The target is a bacterial DUF4397 domain-containing protein: MAFPLYTAPRNGLNNASAFQVSGIPYITGAVGALSGVELRFQFPFVSRSITVINRAATDIRIYFNSSTSGRVITGSHYITLSEARDSITMNVKAKEIYVMPIAGAGDFEIYAELTTIRADEMFTLTGSGLTQ

The starting minibinder is: GYKNTFRNAQLLDDEKPELTIEFSFDGDKLNLKVEKDKNVEVEIDGNTVIWKYEDDGEDYTATITITKDDDGRPLIDILPSDNMYGILPSFEAQ

Here is the predicted structure of the unmutated complex.
Amino acid sequence: MAFPLYTAPRNGLNNASAFQVSGIPYITGAVGALSGVELRFQFPFVSRSITVINRAATDIRIYFNSSTSGRVITGSHYITLSEARDSITMNVKAKEIYVMPIAGAGDFEIYAELTTIRADEMFTLTGSGLTQ
Amino acid sequence: GYKNTFRNAQLLDDEKPELTIEFSFDGDKLNLKVEKDKNVEVEIDGNTVIWKYEDDGEDYTATITITKDDDGRPLIDILPSDNMYGILPSFEAQ
Repeated sequence: MAFPLYTAPRNGLNNASAFQVSGIPYITGAVGALSGVELRFQFPFVSRSITVINRAATDIRIYFNSSTSGRVITGSHYITLSEARDSITMNVKAKEIYVMPIAGAGDFEIYAELTTIRADEMFTLTGSGLTQ
Repeated sequence: GYKNTFRNAQLLDDEKPELTIEFSFDGDKLNLKVEKDKNVEVEIDGNTVIWKYEDDGEDYTATITITKDDDGRPLIDILPSDNMYGILPSFEAQ
């Protein structure tokens, strides 16, 4: 007689519990980031939330696919933080985030709450409101 | 051209190590120069600079890749190794 083997469920993009538990902190950012140069910050795990904090009085653009991917810029699929201490918290699943300063050097901080879902399981964000 | 200095905030020793990447594009050709503190170990492969470091007995990488988007705008891509858990490194770009 053989006993069944127990296997624990894996966390995946469709598991609500993976996004309801507290995340693992991931903190990064830039000082003196070059105006007009895209910075792509990749995460090792899929986020459940991302906070960006502007630390200079220069505009930074925040978006989820390269600025040339479809209509990110012409479709205005980015958020702009314009003042020091401006911040945004986004409760989103993402493997990456883009930040680009405009008309001046950028100082900013990024705080992501990461799940245990590996980034290679996450698809590239595209579509209406993101690239179209 | 462009000049970026990166500091590894995970390494909180007396001497915070720095890595400076200078780059420019001549058409499609990337010109890249790396300056670093002598305790910084990097591997350079074309447009990619891999910062290798050890902390608390574990090996880490931060991979910095420099490309040009379709509009000719530079893109700096920063990828940490996937063995990170808990406290993650911070980088400063200049």

All structures and binding effects described here are computed predictions, not laboratory measurements.

Where does the L75Q, L88R and A93P candidate stand against the starting design, our initial reference? Far behind in predicted binding. In the reference, L75 rests on target E38, L88 rests on target Y26, and A93 forms a backbone hydrogen bond with target V31. The candidate has no reliable placement. Proline cannot donate a backbone hydrogen bond, which may matter, but any of these edits could be responsible.

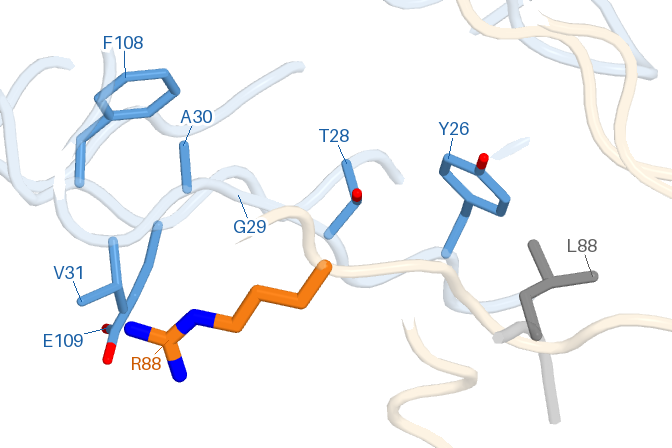
L88R, overlaid on the reference pose near target Y26 and T28, with the old side chain gray, the new one orange and target residues blue. In every panel, a dashed line is a polar contact in that particular model; the text goes by what most predictions agree on, which may be fewer bonds.

Consider D71P, R73E and A93N. Do they raise, lower or preserve predicted binding? They lower it sharply. The binder shifts, and position 71 leaves target T68. Position 73 loses its hydrogen bond to target S67 and its contact with target M100, while position 93 stops pairing with target V31. Glutamate may also be unwelcome near the target's acidic E38.

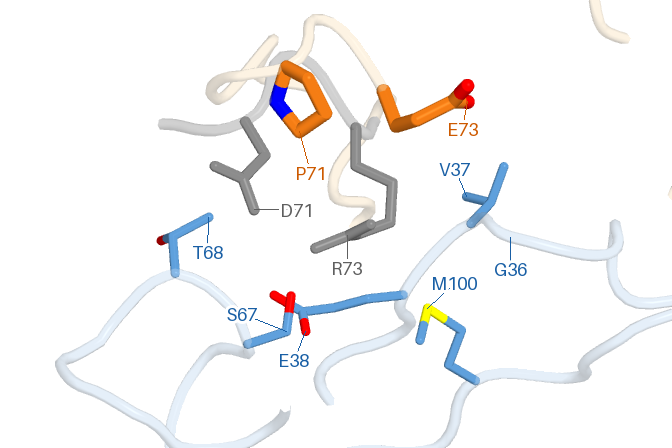
R73E and D71P, with target E38, S67, T68 and M100.

Is it true that Y85K with P89V weakens predicted binding? No, it is comparable, so the reference stays. V89 forms backbone hydrogen bonds with target G29 and V31, and K85 pairs with target I27 while still touching target I24. However, the binder shifts, separating L88 from target Y26 and undoing A93's bond to target V31. Gains and losses may cancel.

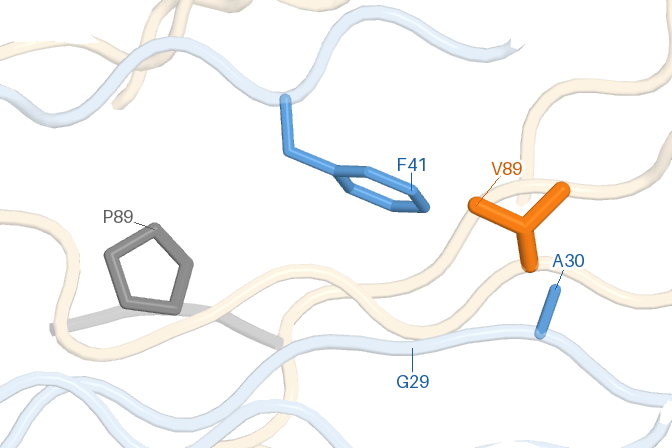
P89V near target G29, A30 and F41, with the old binder overlaid on the new pose.

Do D71H and I78A tighten or loosen the modelled complex? They loosen it greatly, leaving no dependable pose. In the reference, D71 touches target T68, while I78 pairs with the backbone of target R40 and Q42 and lies against target F41. Alanine can form the same backbone bonds, so lost hydrophobic bulk is a plausible contributor.

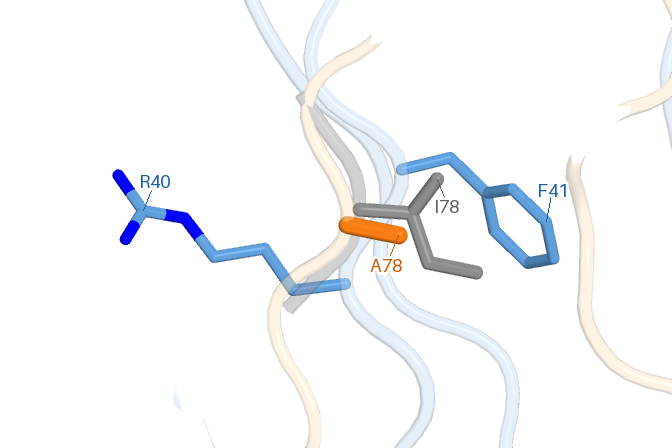
I78A, overlaid on the reference pose beside target R40 and F41.

Are P80I, E92Y and Q94E predicted to strengthen or weaken binding? To weaken it severely. The reference sets P80 against target Y26 and P44, with E92 and Q94 both engaging target V31. The candidate's placement is uncertain, so its contacts cannot identify the cause.

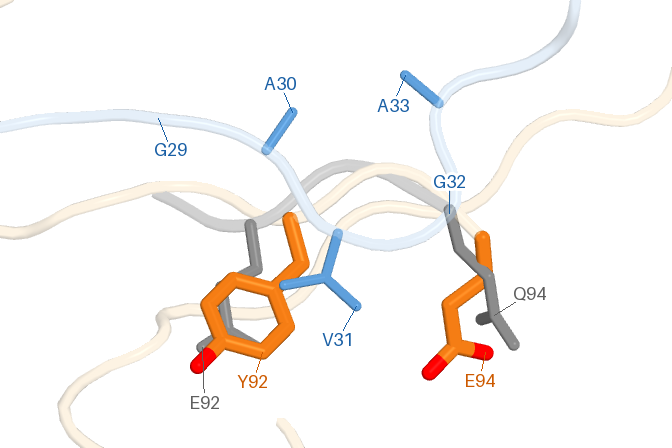
E92Y and Q94E, with target G29 through A33.

After L79V and P80S, how well is the binder expected to bind? Probably far less well, and no convincing pose emerges. Valine shortens the side chain lying on target Q42, and serine removes the ring beside target Y26 and P44. Proline's rigid, nonpolar shape may suit that spot, although neither P80 replacement is tested alone.

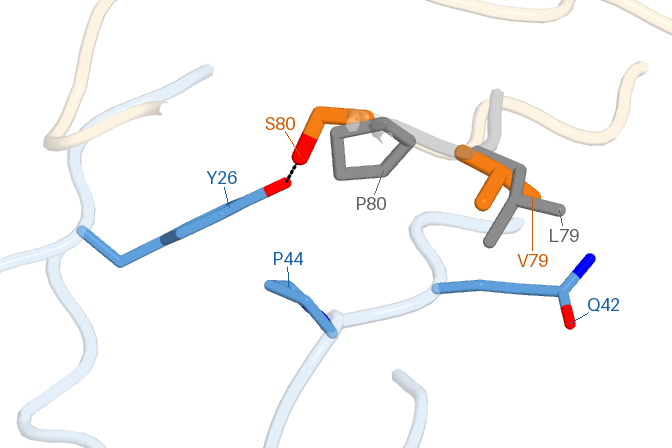
P80S and L79V, with target Y26, Q42 and P44.

Where do P17G and D69L put predicted binding? Ahead of the reference, which this candidate now replaces. D69 hydrogen-bonds to target S67 but puts a negative charge near target E38. Leucine gives up that bond and settles against target E38 and T68, plausibly relieving repulsion. Position 17 has no stable target contact either way, though an indirect effect is possible.

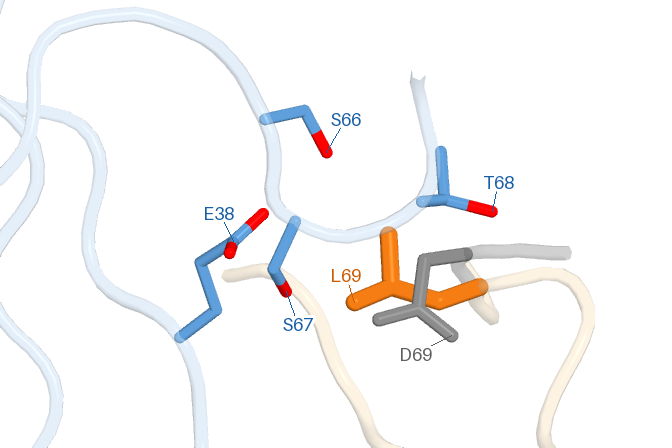
D69L, with target E38, S67 and T68.

Consider T61S and S90E. Is predicted binding raised, lowered or preserved? Preserved, and neither edit is kept. Position 61 stays off the interface, while E90 leans on target V31, which serine only grazes. Binder Y85 and L88 also gain contacts, without evident benefit.

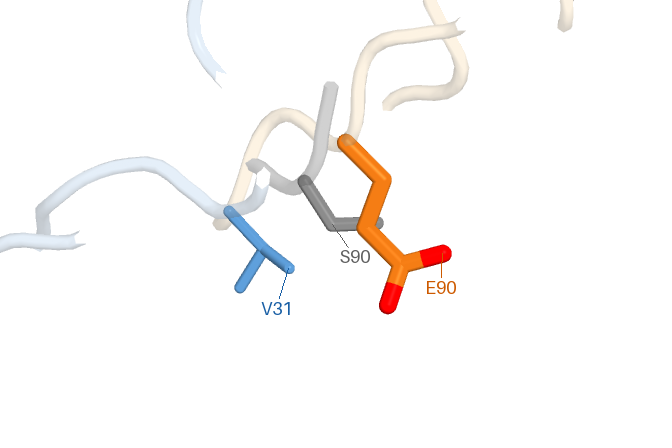
S90E beside target V31.

Is it true that R73N with G86L weakens predicted binding? Yes, substantially. L86 gains contact with target I27, and binder P89 pairs with target V31, but N73 loses target S67 and M100 and merely brushes target G36. Asparagine is probably too short to do arginine's job.

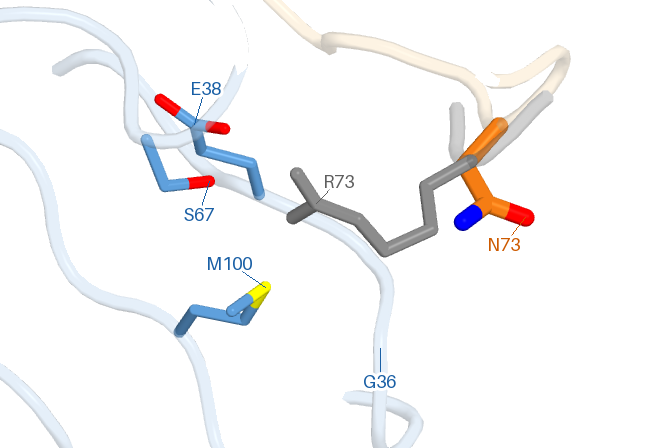
R73N, with target G36, S67 and M100.

In the model, do R73H and P74K tighten or loosen the complex? They loosen it markedly. K74 retains proline's contact with target V37 and backbone bond to target E38, whereas H73 loses the hydrogen bond to target S67 and the contact with target M100. Binder Y2 and L69 lose some packing too. Suspicion again falls on removing arginine.

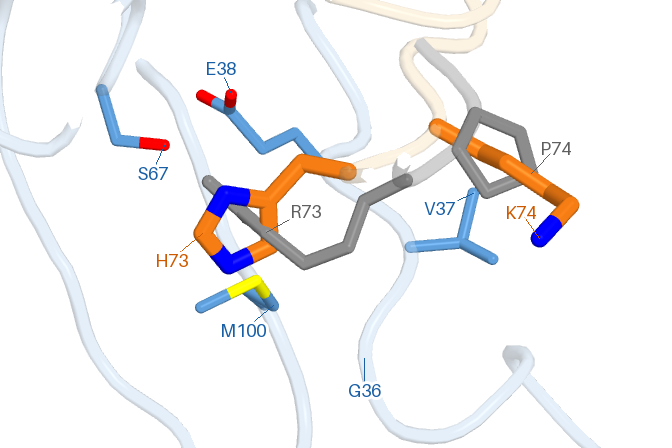
R73H and P74K, with target V37, E38, S67 and M100.

Is the R73K, L88K and F91N candidate predicted to bind more strongly or more weakly? Much more weakly. K73 only skims target G36, suggesting that positive charge alone cannot reproduce arginine's contacts. Position 88 leaves target T28. Position 91 loses its packing against target A30, A33 and L39 along with its backbone bonds, so several losses may add up.

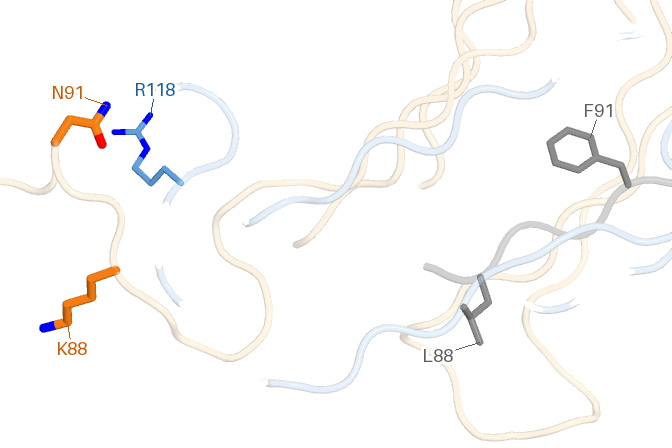
F91N and L88K, with target R118 and the old binder overlaid on the new pose.

After P74F and I76G, how does predicted binding fare? Far worse, with no trustworthy pose. Both original residues touch target V37 and pair with the target's backbone, and I76 also reaches target L39. Glycine removes that hydrophobic side chain and may destabilize the strand, while phenylalanine may be hard to accommodate.

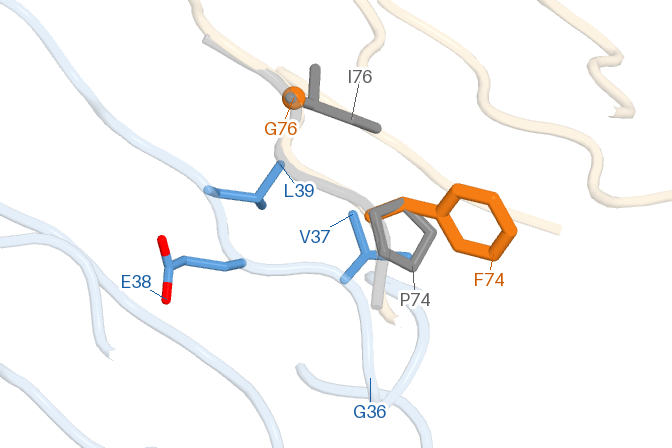
I76G and P74F, with target G36 through L39.

Where does the D77L and L79G candidate stand in predicted binding? Far behind the reference. D77 makes a salt bridge with target R40 and a hydrogen bond to target Q42, on which L79 also rests. Leucine cannot supply those polar interactions and glycine has no side chain to pack, which may explain why the candidate cannot be reliably placed.

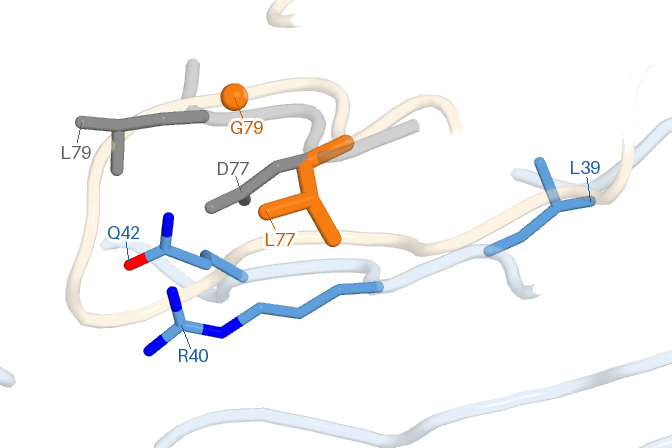
D77L and L79G, overlaid on the reference pose near target R40 and Q42.

Consider L75F, L79Y and P89K. What happens to predicted binding? It falls steeply. The original residues lie against target E38, Q42 and G29, respectively. Aromatic rings may crowd the paired strands where leucines fit, but without a dependable pose this is conjecture.

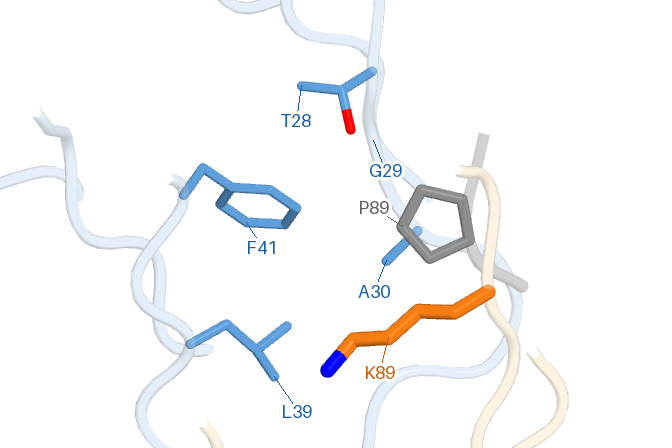
P89K, with target G29, A30, L39 and F41.

Is it true that Y2Q, L69F and Y85M weaken predicted binding? Yes, by a wide margin. Q2 keeps target L34 but loses target V37, F69 touches the same residues as leucine, and M85 meets target F45. Less hydrophobic cover at position 2 or excess bulk at 69 could matter, but these modest contact changes hardly explain so large a drop.

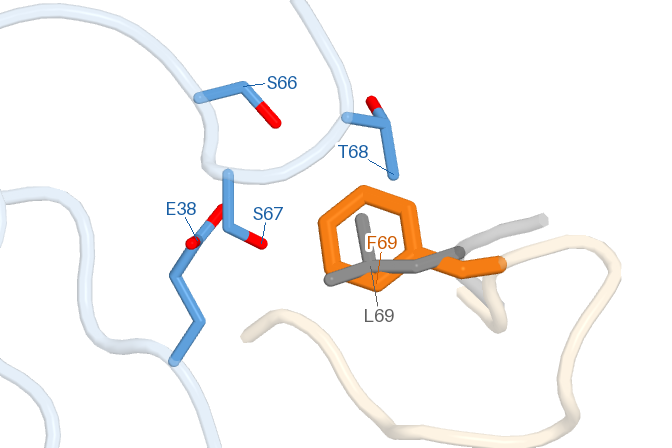
L69F, with target E38, S67 and T68.

Do Y2W, I76E and S90E tighten or loosen the computed complex? They loosen it drastically, and the pose becomes uncertain. S90E is tolerated alongside T61S, which directs suspicion to the other edits. I76E puts charge where isoleucine meets the target's nonpolar V37 and L39, while Y2W enlarges the ring beside target L34 and V37.

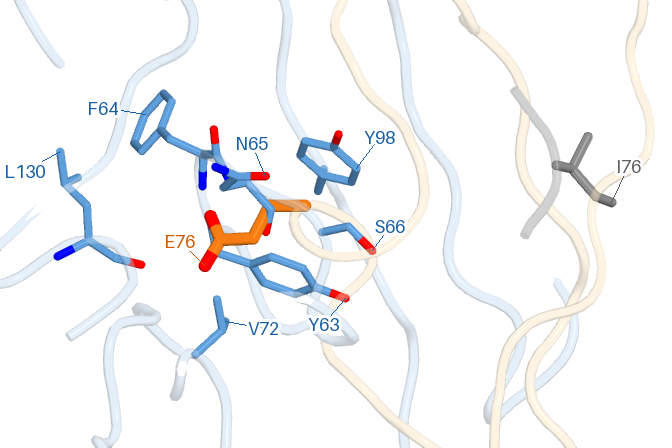
I76E, overlaid on the reference pose, with target Y63, F64 and Y98.

Are L69D and L79K predicted to strengthen or weaken binding? To weaken it. K79 still lies against target Q42, but D69 trades leucine's packing for a negative charge near target E38. This supports the idea of repulsion there, although lysine may share the cost.

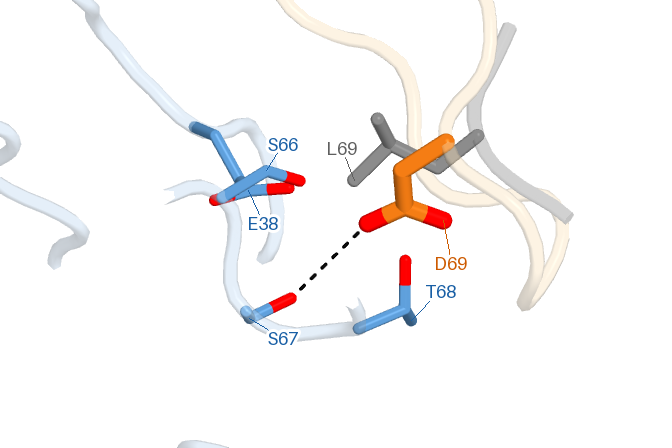
L69D, with target E38, S67 and T68.

After N4F, P89V and S90E, how well is the binder expected to bind? Probably better, and this becomes the reference. Where proline simply rests on target G29, V89 forms backbone bonds with target G29 and V31 and touches target A30, plausibly helped by its free backbone NH. F4 has no lasting contact, and E90 just grazes target V31. Since P89V and S90E each appear in a level candidate, the gain may depend on the combination or its background.

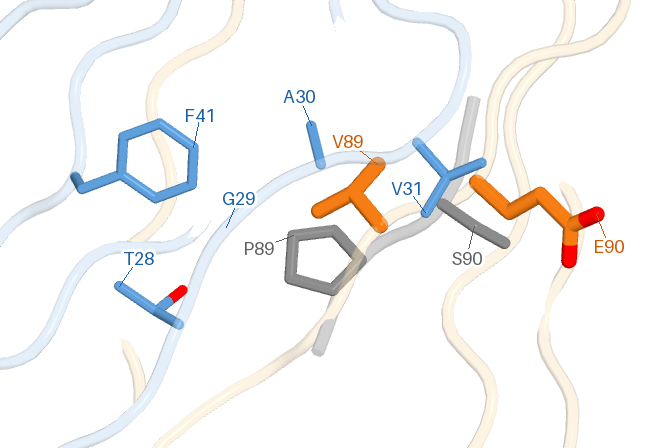
P89V and S90E, with target G29, A30 and V31.

Where do F6L and D82E leave predicted binding? Ahead of the reference, and both are kept. E82 retains the salt bridge with target R118 and the contact with target F45 while also reaching target P44, and binder P80 gains contact with target Q42. Glutamate's extra length may help. Position 6 makes no consistent target contact but could act through the fold.

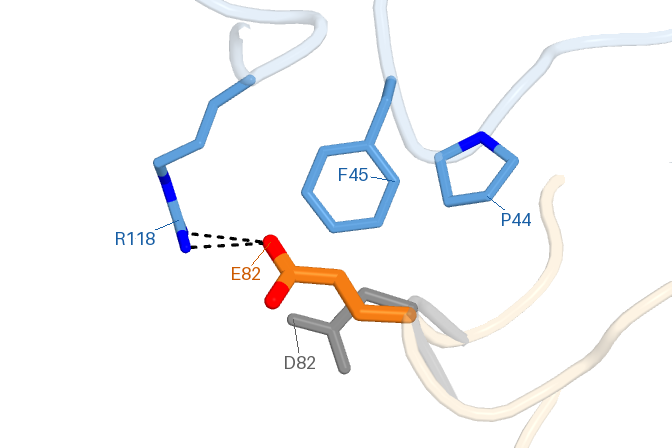
D82E, with target P44, F45 and R118.

This last candidate is the best overall, carrying N4F, F6L, P17G, D69L, D82E, P89V and S90E. It has a confidently modelled interface and is predicted to bind far better than the start: GYKFTLRNAQLLDDEKGELTIEFSFDGDKLNLKVEKDKNVEVEIDGNTVIWKYEDDGEDYTATITITKLDDGRPLIDILPSENMYGILVEFEAQ

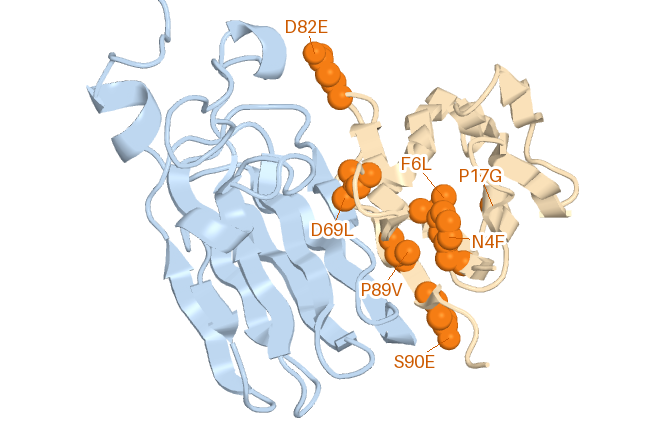
The final complex, with the target pale blue, the binder pale orange and side chains that differ from the start as orange spheres.

The predictions favor a binder that pairs backbones along two stretches: positions 74 to 78 with target E38 to Q42, and positions 85 to 91 with target I27 to V31. Because edits come in groups, individual preferences remain inferences. Nonpolar packing is favored from binder Y2, I76, I78, P80 and F91, with leucines at 75 and 79 and a strand-forming valine at 89. The favored polar links join binder R73 to target S67, binder D77 to target R40, and binder E82 to target R118. At binder position 69, leucine appears to suit target E38 and T68.

The predictions argue against an acid at binder position 69, replacing R73 or P80, putting charge at 76, or trimming the central strand's side chains to glycine or alanine.